Biochemist: The target is a DUF5318 domain-containing protein from Acidithrix: MERQSKIDISGVNERTVDFVLARRALLRAFGRGEVLKTEICDAQPELMRAALNLGKPKSSICPICRDTKLVSVYFAFGPKLPAHGRCLNSESEIDSILSRHIDAKVYEVEVCLNCKWNHLDRLLAPFVFGEESA

The starting binder is a nanobody, numbered sequentially along its chain: QVQLQESGGGLVQPGGSLRLSCAASGRTYSDDIMSWFRQAPGKEREFVAVAGNRIISTFYADSVQGRFTVSRDDAKNTVYLQMNSLKPEDTAVYYCAIRQITATGRLFFYWGQGTQVTVSA

Predicted structure:
């Protein structure tokens, strides 16, 4: 199991915020009929294109359609990123960003290519030594 | 749902200035990532600037650094792009974009319709 949102970052090159509780709450609300399938199976065209072209296979199956394995896509934001706001291409690109000690954020999103379910899994950020005011 | 409307584009001579506005309707949040992109004919859409918030710092593409200034007015749900010292290379359709990240773990992408900026002698 991946580390929770309260992960100590003092000994690692990255920080992680985990969206497992938000994901479970949303799926419970769907199961109770409090949200519609159209409200959660709503991956926008940009996200679907990223998932189709750059998605990385997950072992887990879509919680809505239960027929299709999910894919992960990664979006990076921050200074000195040539691809700011774009989907990252490879695991090495993700690792490069997270190891650079810059003010960057990488969002990991799961997507179902069948029904368009989508949800954040994690927010990853590099550990930054210069977080103190200069 | 969020809808974005850009304004302020036009024709300007090299060295001139324009100020673009992007008004958002619908629910927006202070943590939304608000950016400007542009697309010249026959080219891919490219990043121009992002207005900083508590998640990320303000940042500019190298090609516009020092000439363009982005800002946001959360009370008006508006993001601005002040463009100074315009060059013919800045000619493009300029798009406002919001990346919305919600407390329920949802990521949404919103784009405006675009506003034309033309810099010609």
């Amino acid at each position: 199991m991946e580390r929770q949102s309260k992960i100590d970052i003092s000994g690692v090159n990255e920080r992680t915020v985990d969206f497992v509780l938000a994901r479970r709450a949303l799926l419970r609300a769907f199961g109770r009929g409090e949200v519609l399938k159209t409200e959660i199976c709503d991956a926008q065209p940009e996200l679907m294109r990223a998932a189709l072209n750059l998605g990385k296979p997950k072992s887990s199956i879509c919680p809505i359609c239960r027929d299709t394995k999910l894919v992960s896509v990664y979006f990076a934001f921050g200074p000195k990123l040539p691809a700011h706001g774009r989907c990252l291409n490879s695991e090495s690109e993700i690792d490069s960003i997270l190891s650079r000690h810059i003010d960057a954020k990488v969002y990991e999103v799961e997507v179902c290519l069948n029904c368009k379910w989508n949800h954040l899994d994690r927010l990853l950020a590099p550990f930054v030594f210069g977080e103190e005011s200069a | 749902q969020v809808q974005l409307q850009e304004s302020g584009g036009g024709l300007v001579q090299p060295g001139g200035s324009l100020r673009l506005s992007c008004a958002a309707s619908g629910r927006t949040y202070s943590d939304d990532i608000m950016s400007w992109f542009r697309q010249a004919p026959g080219k891919e859409r490219e990043f121009v600037a992002v207005a900083g918030n508590r998640i990320i710092s303000t940042f500019y593409a190298d090609s516009v650094q020092g000439r363009f200034t982005v800002s946001r007015d959360d009370a008006k749900n508006t993001v601005y792009l002040q463009m100074n010292s315009l060059k013919p290379e800045d000619t493009a359709v300029y798009y406002c974009a919001i990346r919305q990240i919600t407390a329920t773990g949802r990521l949404f992408f919103y784009w405006g319709q675009g506003t034309q900026v033309t810099v010609s002698a």

Structural biologist: All the structures and binding outcomes we discuss are computed, not measured.

Biochemist: What happens with S57N in the binder's CDR2 and R99I in its CDR3?

Structural biologist: Predicted binding is far weaker. Asn57 keeps serine's hydrogen bond to target Asp103. Ile99 still touches target Phe77 but loses arginine's salt bridge to Glu46 and hydrogen bond to the Gly85 backbone. Those losses may matter, though neither mutation is tested alone. The starting sequence remains the working design.

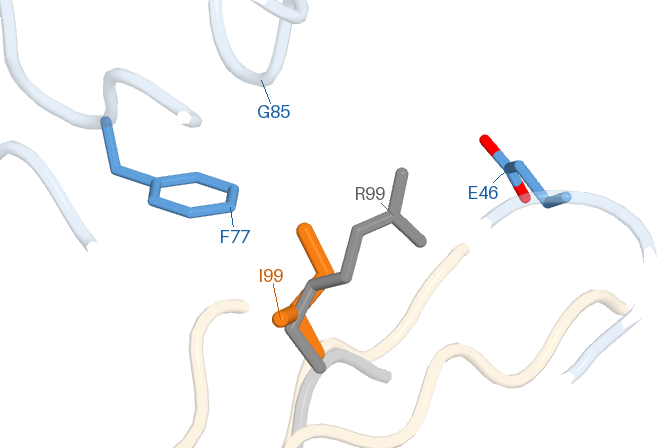
R99I is shown with the old side chain gray, the new one orange, and target Glu46, Phe77 and Gly85 blue. Each close-up shows one of several predicted models, with close polar atoms joined by dashes; the text goes by what most predictions agree on, which may be fewer bonds.

Biochemist: And R106Q, in CDR3?

Structural biologist: It is predicted to be very harmful. Arg106 forms a salt bridge with target Asp42 and hydrogen bonds to the backbone of Glu39, Ile40 and Asn118. Shorter, neutral glutamine probably cannot sustain that network, though the variant has no reliable placement on the target.

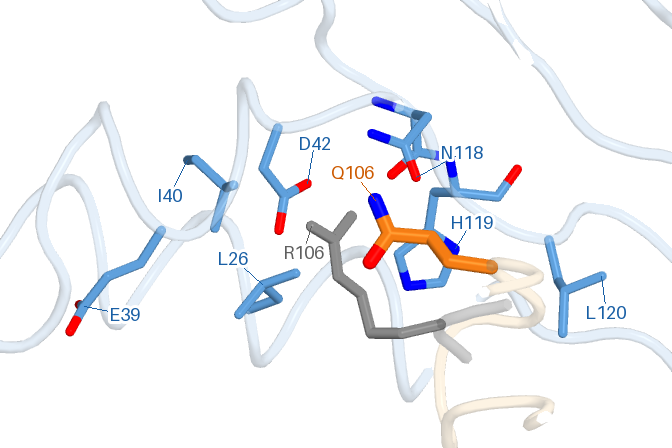
R106Q is overlaid on the earlier pose, near target Glu39, Ile40, Asp42 and Asn118.

Biochemist: What about L107A, next door?

Structural biologist: That is far inferior by the score. Leu107 rests against target Leu120, and alanine is likely too small to supply that hydrophobic contact. How this variant would sit is uncertain.

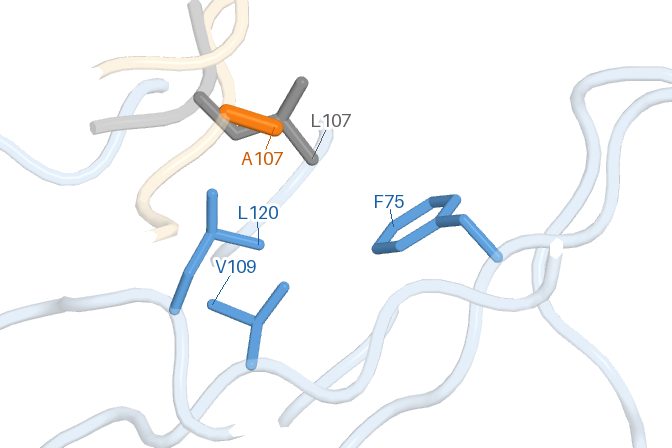
L107A is overlaid on the earlier pose, beside target Phe75, Val109 and Leu120.

Biochemist: How does F59L in CDR2 fare?

Structural biologist: It is predicted to bind much more weakly. Phe59 lies against target Pro79. Aromatic faces pair well with proline rings, so leucine may be a poor substitute, but there is no dependable model of its contacts.

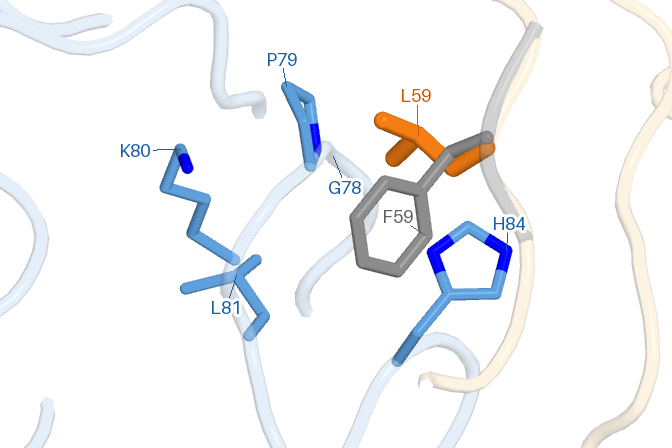
F59L is overlaid on the earlier pose, near target Gly78, Pro79 and His84.

Biochemist: And F108T, in CDR3?

Structural biologist: Predicted binding is again far weaker. Phe108 covers target Gln44, and small, branched threonine presumably cannot cover as much. The modelled complex is too uncertain to confirm that.

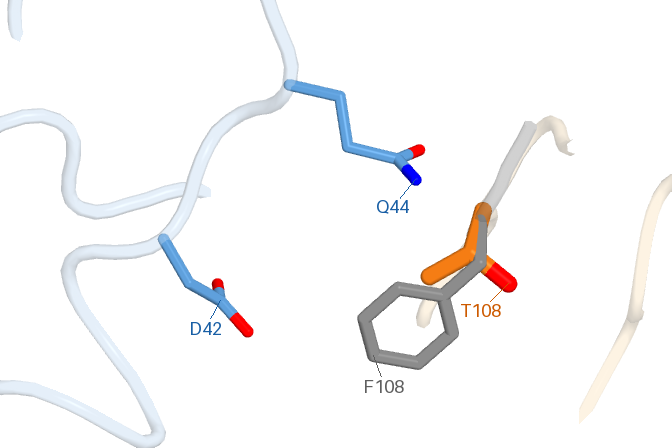
F108T is overlaid on the earlier pose, beside target Asp42 and Gln44.

Biochemist: What does I55Y do in CDR2?

Structural biologist: This variant is predicted to bind more tightly and becomes the working design. Tyr55 keeps the backbone hydrogen bond to target Lys105 but trades packing against that lysine for Val17 and Leu123. Binder Ile33 also gains contact with target Tyr107. The added hydrophobic packing may explain the gain.

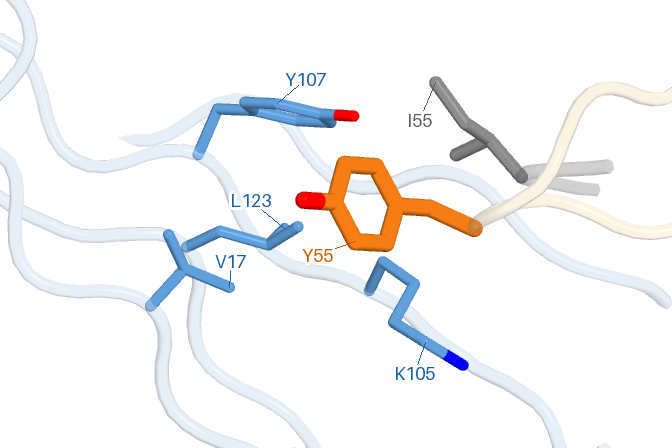
I55Y is shown with target Val17, Lys105, Tyr107 and Leu123.

Biochemist: What about F108R?

Structural biologist: It is inferior by the score, so Phe108 stays. The ring contacts target Asp42 and Gln44. Arginine keeps the Gln44 contact and adds a salt bridge to Asp42 and a hydrogen bond to its backbone. Nearby, binder Arg106 loses its hydrogen bond to target Asn118, binder Leu107 shifts from target Leu120 to Val109, and binder Thr104 reaches target Leu26. Taken with the threonine result, this suggests that the ring helps seat the loop in a way a new charge pair cannot replace.

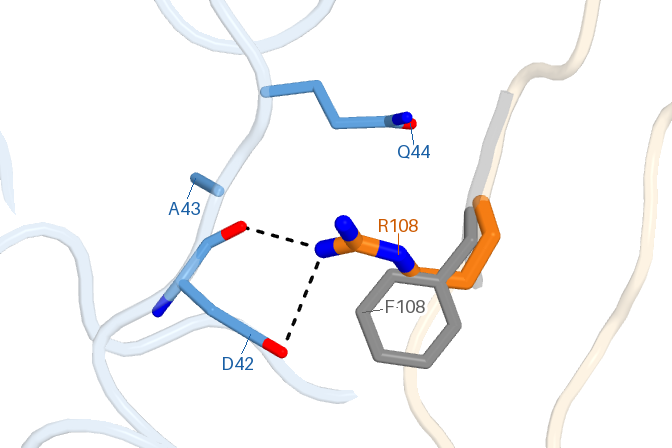
F108R is shown with target Asp42, Ala43 and Gln44.

Biochemist: And A103D with F109M, both in CDR3?

Structural biologist: Together they are predicted to be very harmful. Ala103 only grazes target Ala22, while Phe109 sits against target Glu46 and Phe75 and hydrogen-bonds through its backbone to Gln44. The added charge, the lost ring or both could be responsible, and the variant cannot be placed with confidence.

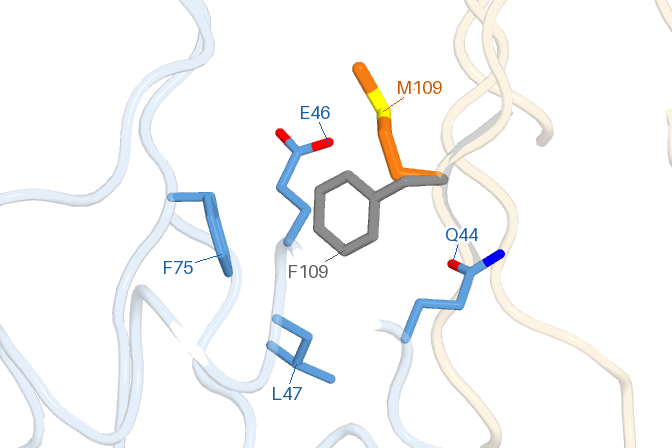
F109M is overlaid on the earlier pose, near target Gln44, Glu46, Leu47 and Phe75.

Biochemist: How about I101F with G105L, in the same loop?

Structural biologist: Predicted binding is stronger, and both enter the working design. Phe101 keeps isoleucine's contacts with target Tyr107 and Leu120 and adds Val109. Binder Leu105 preserves glycine's backbone hydrogen bond with target Leu120, while its side chain meets Phe19, His119 and Leu120. Fuller coverage of this largely hydrophobic surface probably helps, though the credit cannot be divided.

Some polar contacts go, including the salt bridge from binder Arg99 to target Glu46 and the hydrogen bond from binder Ser57 to target Asp103, so neither seems essential here.

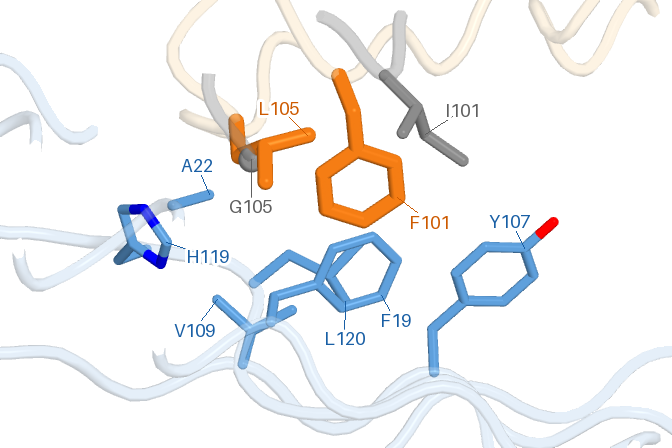
G105L and I101F are shown with target Phe19, Tyr107, Val109, His119 and Leu120.

Biochemist: What does L107H do?

Structural biologist: This variant is predicted to bind much more weakly. In the working design, Leu107 now lies against target Leu47 and Phe75, and its backbone hydrogen-bonds to Asn118. Histidine has more bulk than the earlier alanine, but its polar ring probably suits those hydrophobic neighbours poorly. Its own contacts cannot be modelled reliably.

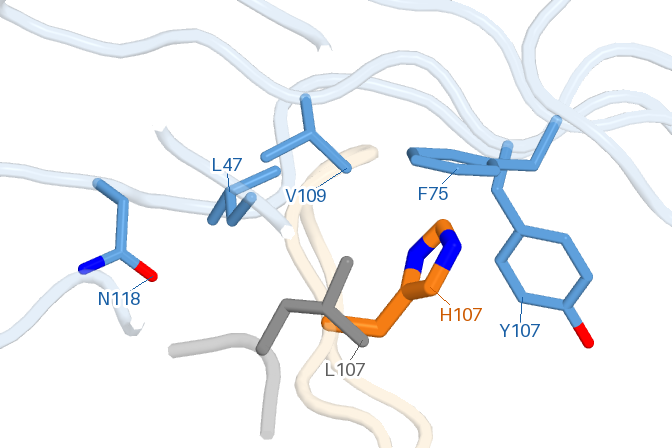
L107H is overlaid on the earlier pose, near target Leu47, Phe75, Val109 and Asn118.

Biochemist: What happens with Y55I, restoring the original residue?

Structural biologist: It is superior by the score and is carried forward. Tyr55 at this stage touches only target Leu123, whereas isoleucine reaches Ile7, Lys105 and Leu123. The preference has reversed, perhaps because the CDR3 mutations alter how CDR2 meets the target. A mutation's value can depend on the rest of the binder.

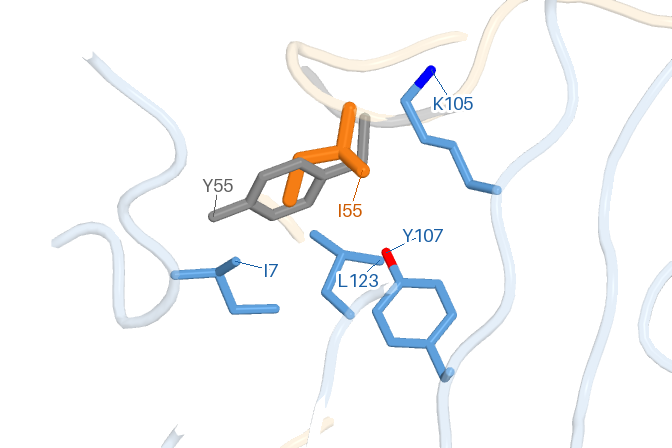
Y55I is shown with target Ile7, Lys105, Tyr107 and Leu123.

Biochemist: And R106E?

Structural biologist: Predicted binding is far weaker. Arg106 still makes its salt bridge with target Asp42, hydrogen-bonds to the Glu39 backbone and leans on Ile40 and Asn118. Glutamate would bring a negative charge to an already acidic patch, though no trustworthy pose emerges. Since neutral glutamine also fares badly, losing arginine's interactions may be enough, even without repulsion.

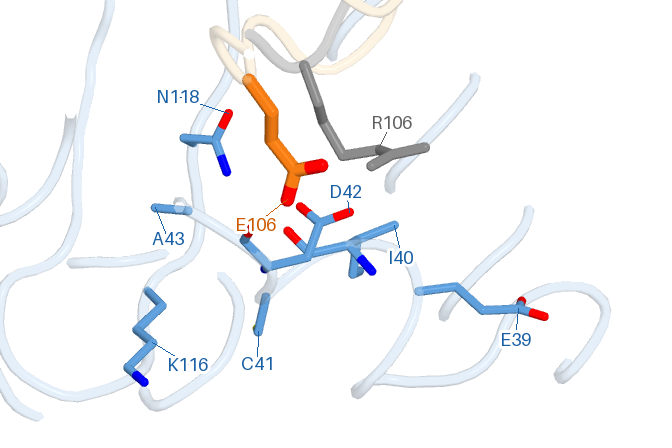
R106E is overlaid on the earlier pose, near target Glu39, Ile40, Asp42 and Asn118.

Biochemist: How does L105S fare?

Structural biologist: By the score it is far inferior, so leucine stays. Ser105 retains the backbone hydrogen bond with target Leu120 and the contact with His119, but gives up leucine's packing against Phe19 and Leu120. Elsewhere, binder Ile55 leaves target Leu123 and binder Leu107 loses its hydrogen bond to target Asn118, while binder Arg99 gains contact with target Phe77. The backbone bond survives, so the hydrophobic side chain seems valuable in its own right.

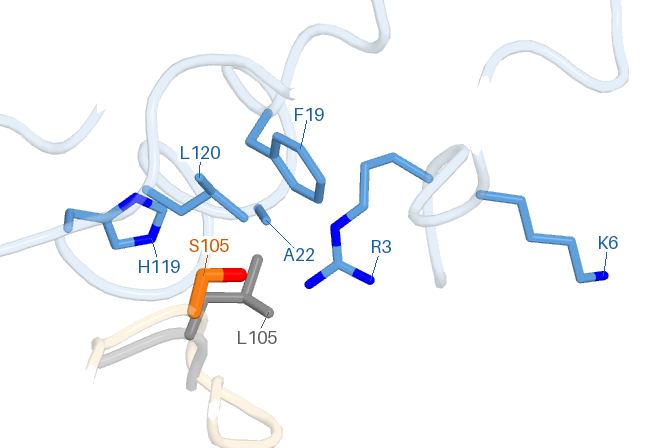
L105S is shown with target Phe19, Ala22, His119 and Leu120.

Biochemist: What about F59L together with F101V?

Structural biologist: The pair is predicted to be very harmful. Phe59 now spans target Gly78, Pro79, His84 and Asp103, while binder Phe101 covers target Tyr107, Val109 and Leu120. Smaller aliphatic side chains would probably cover less of both patches, but the variant's position is uncertain. F59L alone fares badly in the starting design, so we cannot tell how much valine contributes.

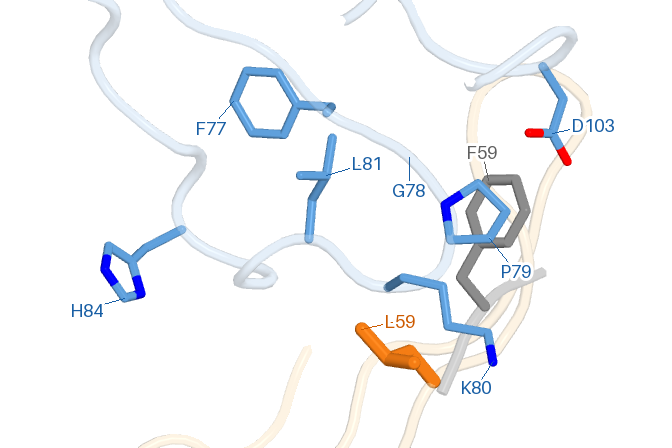
F59L is overlaid on the earlier pose, near target Gly78, Pro79, His84 and Asp103.

Biochemist: And F109L?

Structural biologist: It is predicted to bind much more weakly, leaving the working design unchanged. Phe109 nestles against target Glu46, Leu47 and Phe75, with a backbone hydrogen bond to Gln44. Leucine is also hydrophobic, so the ring's size and flat shape probably matter, although there is no dependable structure to check. That would also fit the earlier variant containing F109M.

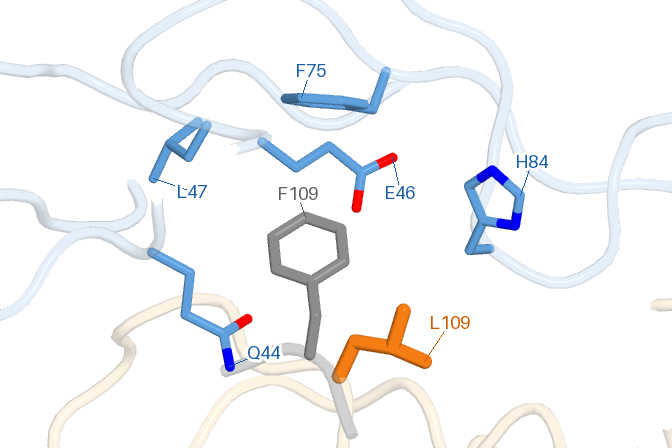
F109L is overlaid on the earlier pose, near target Gln44, Glu46, Leu47 and Phe75.

Biochemist: Which design is best overall?

Structural biologist: The starting nanobody with I101F and G105L. It is far superior to the start by the score, and its interface is modelled with confidence. Its sequence is: QVQLQESGGGLVQPGGSLRLSCAASGRTYSDDIMSWFRQAPGKEREFVAVAGNRIISTFYADSVQGRFTVSRDDAKNTVYLQMNSLKPEDTAVYYCAIRQFTATLRLFFYWGQGTQVTVSA

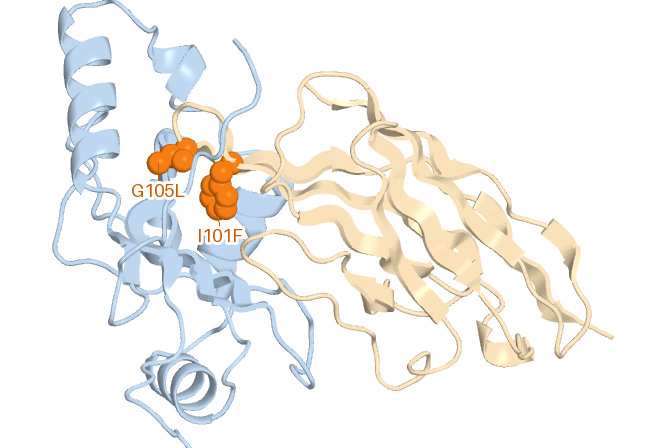
The final complex has the target pale blue, the binder pale orange, and the I101F and G105L side chains as orange spheres.

Biochemist: So what does this target want from a binder?

Structural biologist: The predictions favor an interface carried mainly by CDR3, with large hydrophobic side chains over the target's strands. That means leucine at binder position 105 against target Phe19 and Leu120, paired with phenylalanine at 101 over target Tyr107 and Val109. Binder Leu107 and Phe109 cover target Leu47 and Phe75, and binder Phe108 covers target Gln44. Among them, arginine at 106 supplies the positive charge for target Asp42 and a hydrogen bond to nearby backbone.

In CDR2, the predictions favor phenylalanine at 59 against target Pro79. Position 55 depends on context, with isoleucine preferred to tyrosine once both CDR3 mutations are present. They argue against neutralizing or reversing the charge at 106, putting small or polar side chains at 105 or 107, and replacing the rings at 59, 108 or 109, even with another hydrophobic residue or one that offers a new salt bridge.